The starting design is a 74-residue helical minibinder set against a YdhG-like domain-containing protein from Eremococcus coleocola.

Target sequence: MRRGARDLINKYIADQKPEHQEALEQVRQAIEAGLPQFTTTLAYQMPTYRDRKNLIHFSAQSKHIGIYPAAAAIEYFKDQLQDYALSKGTIKIPYDQLVPRHLLTQIAAWTYDHNQ

Starting sequence: NKELDELMKLIEQDLDIEKKREIVKLLFIILKRDIKDEEVKDRISDKVMGIVGVDDMGDEEAKEIARELIKLIN

Structure prediction before any mutation:
């Protein structure tokens, strides 16, 4: 993991609306806690975690944080995601809702283990 | 829009899937830059990332995503 990659996500979050930055930082920390190793980039202008290929992204949308793990991860964890809007490859976390930090860590770890 | 027309022509050609993924990335950037409706931008992001976030995009998906993205601005 390179320090320049960490700075990239720091700048991304700092460029967002101040009232959204704490939730974004919680998402970042939760995802990174689940990934044994990774590099980062901005794919599609959003934070992207990679190990040989893209594993998981997140983004600051207008009213929610979008989380984009493998679709299989969303299916696997769907019973624990009942309070969130989902689509095939997307979890939506409204900014006024608590970030499910432990669950996101598990989703990231599962995605890492199943997308090698 | 000349920029969009050029990208659509490229994505319809026999390009390898890596190049088509780059074209979809460019379309995504251009549309997010030019679209002012925040709900439309959110739907674009979620639709594209629901497919490409795990590298599942194949050739026909790339073409369909490109056409859908262009419809959203027209």
């Amino acid at each position: 993991m390179r320090r320049g990659a960490r700075d990239l996500i720091n700048k991304y979050i700092a460029d967002q609306k101040p009232e959204h930055q704490e939730a974004l930082e919680q998402v970042r920390q939760a995802i990174e806690a689940g990934l044994p190793q990774f590099t980062t980039t901005l794919a599609y202008q959003m934070p992207t975690y990679r190990d040989r290929k893209n594993l998981i992204h997140f983004s600051a949308q207008s009213k929610h944080i979008g989380i984009y793990p493998a679709a299989a991860a969303i299916e696997y964890f769907k019973d624990q995601l009942q309070d969130y809007a989902l689509s095939k490859g997307t979890i939506k976390i409204p900014y006024d809702q608590l970030v499910p930090r432990h669950l996101l860590t598990q989703i990231a770890a599962w995605t890492y283990d199943h997308n090698q | 829009n000349k920029e969009l027309d050029e990208l659509m022509k490229l994505i319809e050609q026999d390009l390898d899937i890596e190049k088509k993924r780059e074209i979809v990335k460019l379309l995504f950037i251009i549309l997010k830059r030019d679209i002012k409706d925040e709900e439309v931008k959110d739907r674009i992001s979620d639709k594209v990332m629901g497919i490409v976030g795990v590298d599942d995009m194949g050739d026909e998906e790339a073409k369909e995503i490109a056409r859908e993205l262009i419809k959203l601005i027209n």

On the binder's helix 2, Lys25, Phe28 and Ile29 cover target Tyr44, Gln45 and Met46. On helix 3, Glu38 and Asp42 meet the target loop around Ser62, Asp46 forms a salt bridge with target Lys92, and Met49 lies among target Tyr44, Met46, His57 and Tyr68. Binder Val52 also touches target Tyr44, and Val54, in the following loop, reaches target Ala70.

All structures and binding changes described here are computational predictions, not experimental observations. Each candidate is compared with the parent sequence, meaning the best design up to that point.

## Candidate 1: K32T

The swap K32T leaves predicted binding essentially unchanged. Binder Lys32, on helix 2, only grazes target Gln61, and threonine makes similarly marginal contact with target Gln45. Neither appears to contribute much, and the parent sequence is retained.

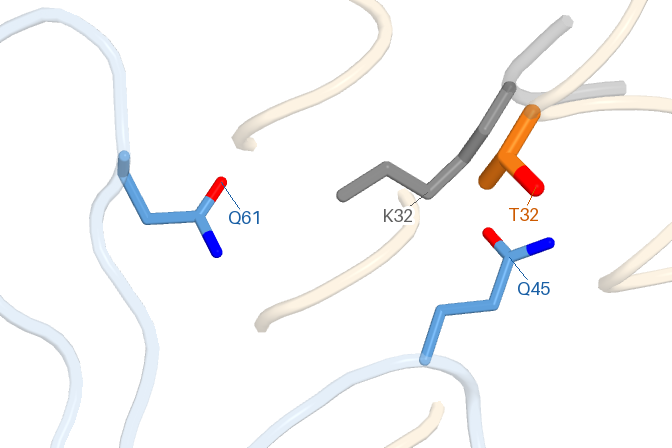
K32T near target Gln45 and Gln61, with the old side chain in gray, the new one in orange and target residues in blue. Here and below, any dashes link polar atoms that lie close in one sampled model; the discussion ignores those that don't recur across predictions.

## Candidate 2: E38G

With E38G, predicted binding is reduced. Binder Glu38 rests against target Ser62, whereas the glycine variant cannot be placed reliably on the target. Losing that packing may matter, as may glycine's tendency to loosen a helix.

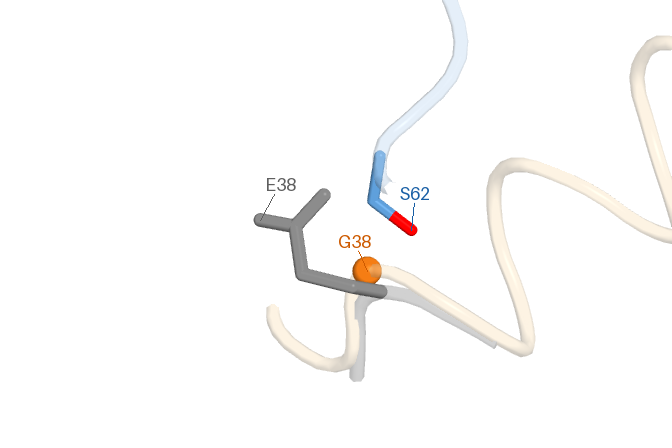
E38G beside target Ser62.

## Candidate 3: S45T

S45T improves the modelled interface and is carried forward. Binder Ser45, on helix 3, only brushes target Gln61 and Tyr68. Threonine packs against that glutamine, which also gains a hydrogen bond from binder Asp46. The added methyl group plausibly helps hold the glutamine in position.

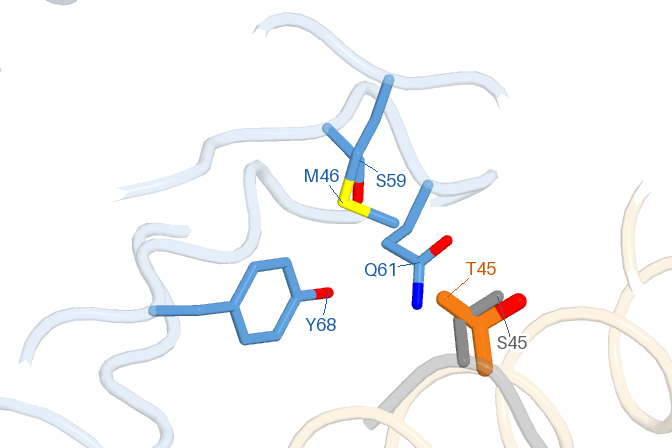
S45T among target Met46, Ser59, Gln61 and Tyr68.

## Candidate 4: K41R

K41R scores about level with the parent sequence and is not adopted. Neither basic side chain at this helix 3 position keeps contact with the target. Binder Asp46 loses its hydrogen bonds to target Gln61 and Tyr68, and binder Val54 leaves target Ala70, at no evident cost.

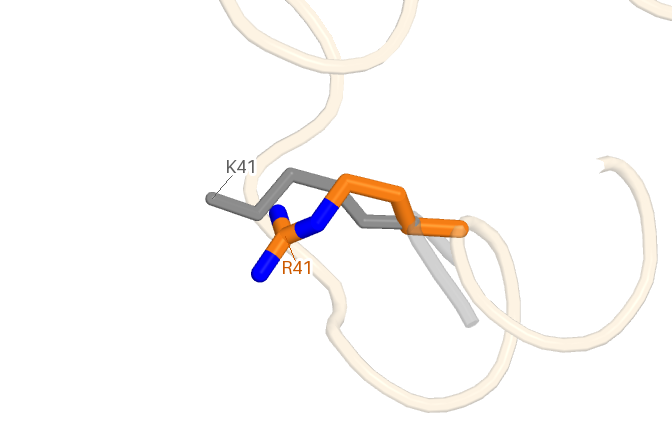
K41R, with no target residue near enough to draw.

## Candidate 5: M49K

Predicted binding is far weaker with M49K. Binder Met49 packs among target Tyr44, Met46, His57 and Tyr68, and no dependable binding arrangement emerges with lysine. The side chains are similar in length, so the likely problem is a charge in a largely aromatic and nonpolar site.

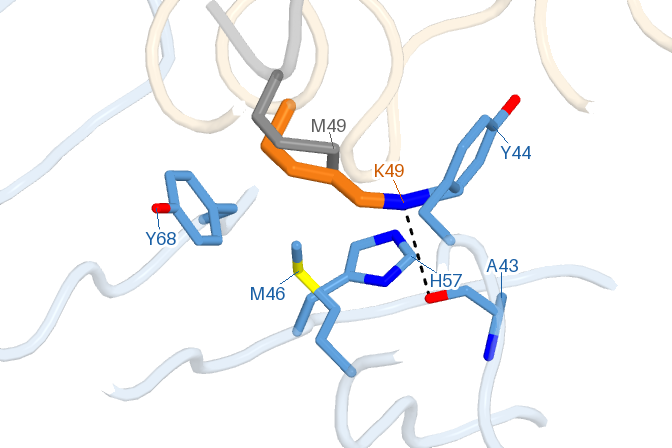
M49K with target Tyr44, Met46, His57 and Tyr68.

## Candidate 6: D42N

D42N underperforms in silico by a wide margin. Binder Asp42 hydrogen-bonds to both the side chain and backbone of target Ser62, while its own backbone bonds to target Gln61. The asparagine variant's placement is uncertain. Because the swap nearly preserves shape, the loop probably favors a carboxylate, in which each oxygen can accept hydrogen bonds.

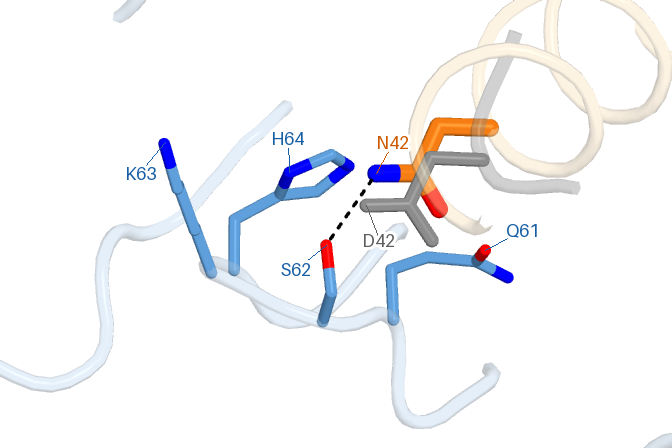
D42N beside target Gln61, Ser62, Lys63 and His64.

## Candidate 7: M49Q

The modelled interface deteriorates with M49Q. Glutamine keeps methionine's contact with target Met46 and hydrogen-bonds to the backbone of target Tyr44, but gives up the packing against target Tyr44, His57 and Tyr68. Binder Asp46 also loses its bond to target Gln61. As with lysine, a polar tip seems a poor substitute for methionine's nonpolar surface.

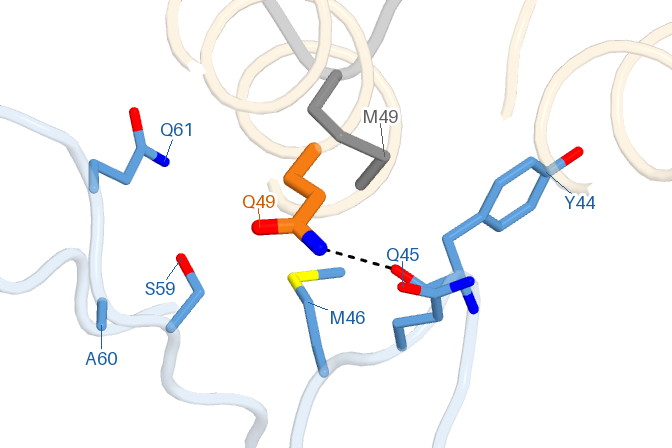
M49Q near target Tyr44, Gln45, Met46 and Gln61, with the old binder superimposed on the new pose.

## Candidate 8: D55K and D56E

Together, D55K and D56E make predicted binding much stronger, and both enter the parent sequence. Binder Asp55 lightly touches target Lys53 beforehand, but Asp56 and both new loop residues lack persistent target contacts.

The gains appear nearby: binder Val48 packs against target Tyr44, the backbone of binder Gly53 hydrogen-bonds to target His57, and binder Val54 reaches target Asn54. Binder Asp46 loses its bond to target Tyr68. The loop may settle into a better-fitting conformation, though neither swap can be credited alone.

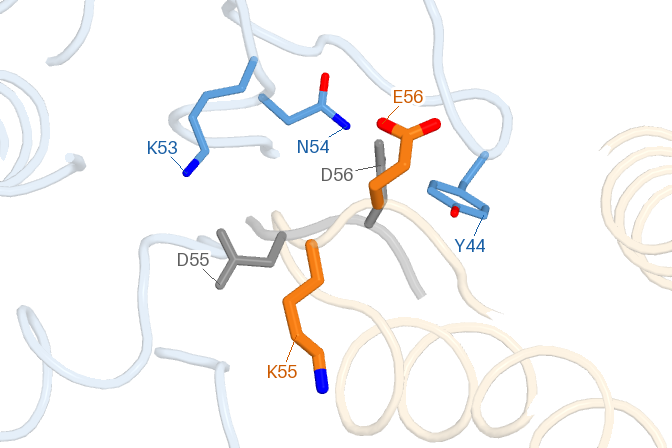
D55K and D56E with target Tyr44, Lys53 and Asn54.

## Candidate 9: L69V

L69V outperforms the parent sequence in silico and is kept. Neither residue at this helix 4 position engages the target. Elsewhere, binder Ile29 gains packing against target Gln45 and binder Asp46 gains hydrogen bonds to target His64 and Tyr68, while binder Val48 and Met57 leave target Tyr44. The smaller side chain may act indirectly by altering how the helices fit together.

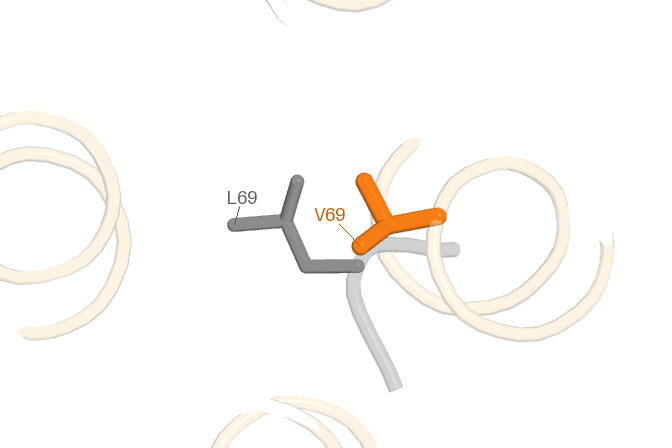
L69V, with no target residue within drawing range.

## Candidate 10: F28T

F28T sharply reduces predicted binding. Binder Phe28 spans target Tyr44, Gln45 and Met46, whereas threonine scarcely reaches the glutamine. Binder Ile29 also loses its packing there, and hydrogen bonds disappear between binder Asp42 and target Gln61 and between binder Asp46 and target His64. The large ring therefore seems to help seat both contacting helices.

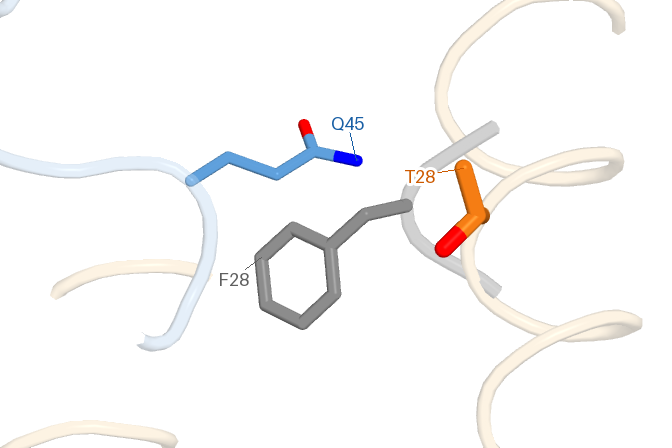
F28T beside target Gln45, with the old binder overlaid on the new pose.

## Candidate 11: D42N

Repeated on the updated parent sequence, D42N scores far below it. Asparagine retains a hydrogen bond to target Ser62 but lacks aspartate's backbone-mediated bonds and its packing against target Gln61, Ser62 and His64. Binder Asp46 also loses its bond to target His64 and its packing against target Lys92. This again suggests a preference for the carboxylate.

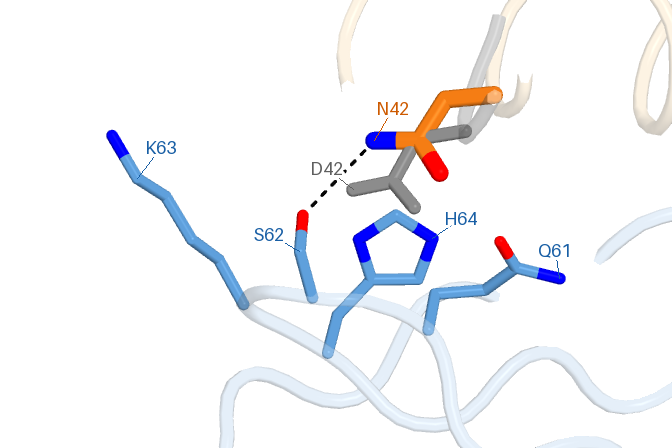
D42N with target Gln61, Ser62, Lys63 and His64.

## Candidate 12: V54D

Predicted binding is weaker with V54D. Binder Val54 lies against target Asn54, Leu55 and Ala70, while aspartate contacts target Pro69 and Ala70. Binder Phe28 and Ile29 both lose contact with target Gln45. A charged group is probably less suited than valine to the surface beside target Leu55.

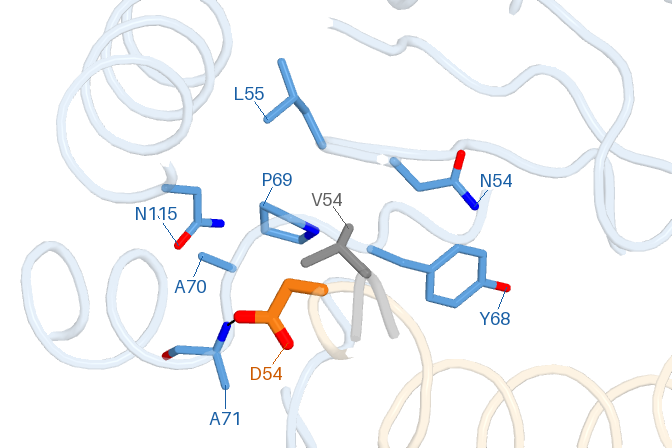
V54D among target Asn54, Leu55, Pro69 and Ala70.

## Candidate 13: D42Y

The modelled interface deteriorates severely with D42Y. Binder Asp42 fits closely against target Gln61, Ser62 and His64, but the tyrosine variant has no well-defined placement. A bulky, neutral ring presumably cannot reproduce aspartate's compact hydrogen bonding.

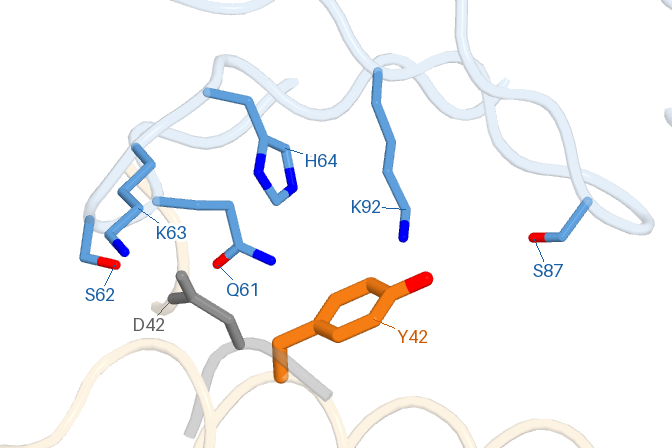
D42Y near target Gln61, Ser62, Lys63 and His64, with the variant superimposed on the earlier design's pose.

## Candidate 14: T45S and V69L

Combining the reversions T45S and V69L greatly weakens predicted binding. Binder Thr45's packing against target Gln61 shrinks to a glancing contact with serine, and the backbone of binder Asp42 loses its bond to that glutamine. Binder position 69 stays out of contact. The result agrees with the earlier separate gains, but does not show how the loss divides.

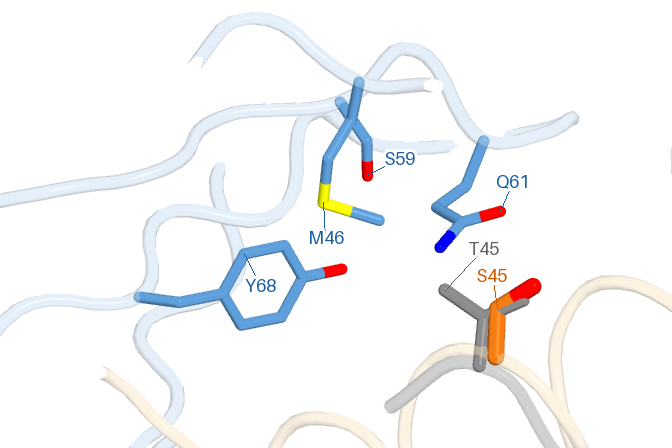
T45S among target Met46, Ser59, Gln61 and Tyr68.

## Candidate 15: E18K and I51D

The candidate carrying E18K and I51D scores far below the parent sequence. These positions, on helices 2 and 3 respectively, make no lasting target contact before or after. Nevertheless, binder Phe28 leaves target Gln45 and binder Val52 leaves target Tyr44. A disturbance within the binder is possible, but the contacts do not establish a cause or single out either swap.

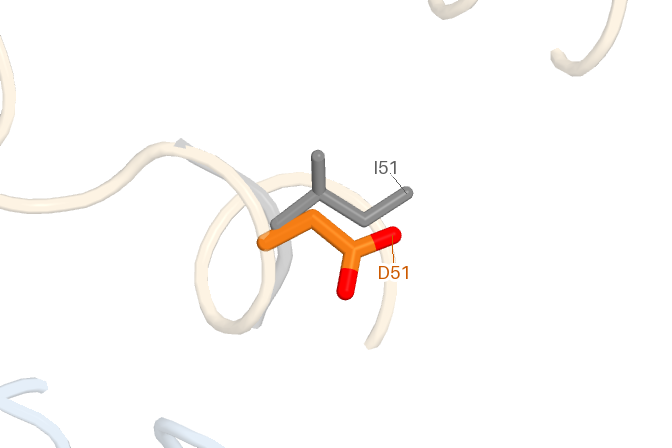
I51D, with no target residue close enough to show.

## Candidate 16: G50L and V54T

With G50L and V54T, predicted binding is greatly reduced. Binder Gly50 skims target Lys88, Gly89 and Thr90, whereas leucine packs against the lysine. Binder Thr54 keeps none of valine's contacts with target Asn54, Leu55 and Ala70.

The whole binder shifts: its Glu39 forms a salt bridge with target Lys63, and its Ala66 and Arg67 meet target Tyr44. Meanwhile, binder Phe28 leaves target Tyr44 and Gln45, and binder Ile29 also leaves that glutamine. Added bulk at position 50 could displace helix 3, although its effect cannot be separated from that of V54T.

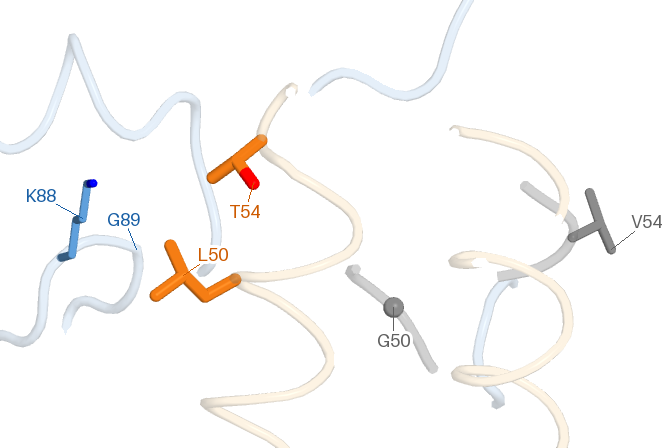
G50L and V54T with target Lys88 and Gly89, the old binder overlaid on the new pose.

## Candidate 17: F28V and D46S

F28V with D46S underperforms heavily in silico, and the variant cannot be positioned with confidence. Valine removes the binder ring that covers target Tyr44, Gln45 and Met46. Serine removes the carboxylate that pairs with target Lys92 and hydrogen-bonds to target Gln61, His64 and Tyr68. Either loss, or both, could be responsible.

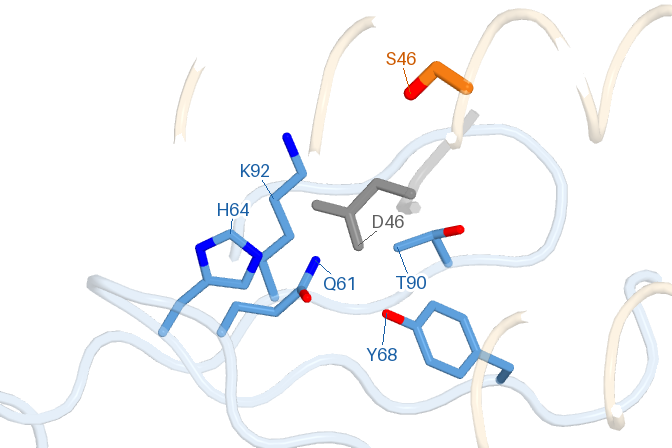
D46S among target Gln61, His64, Tyr68, Thr90 and Lys92, with the variant placed on the earlier design's pose.

## The resulting design and the target's preferences

The best design overall is candidate 9, which carries S45T, D55K, D56E and L69V. Its predicted binding is much stronger than that of the starting design, and its interface is modelled with confidence.

Final sequence: NKELDELMKLIEQDLDIEKKREIVKLLFIILKRDIKDEEVKDRITDKVMGIVGVKEMGDEEAKEIAREVIKLIN

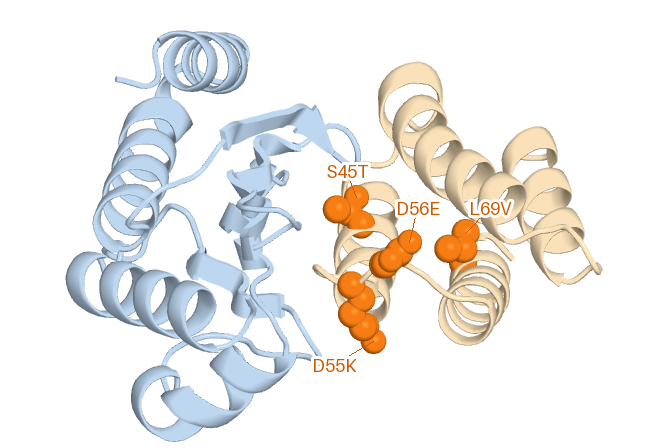
The whole final complex, with the target in pale blue, the binder in pale orange and side chains that differ from the start as orange spheres.

The predictions favor a binder that covers the patch around target Tyr44 and Met46 with nonpolar side chains, notably a large ring at binder position 28 and methionine at 49. Valine at 54 extends this packing toward target Leu55 and Ala70. On the polar side, they favor aspartate at 42 for the target Ser62 loop, threonine over serine at 45, and glutamate over glycine at 38. Binder Asp46 makes a hydrogen-bond network and a salt bridge with target Lys92, although it is never swapped alone.

Positions without direct contact also count: the predictions prefer valine at binder position 69 and the Lys55–Glu56 pair, even though that lysine lies near the like-charged target Lys88. They disfavor polar or charged replacements at 28, 49 and 54, and even the near-identical asparagine at 42. Bulk at 50 and charge at 51 also warrant caution, on the evidence of combined swaps only.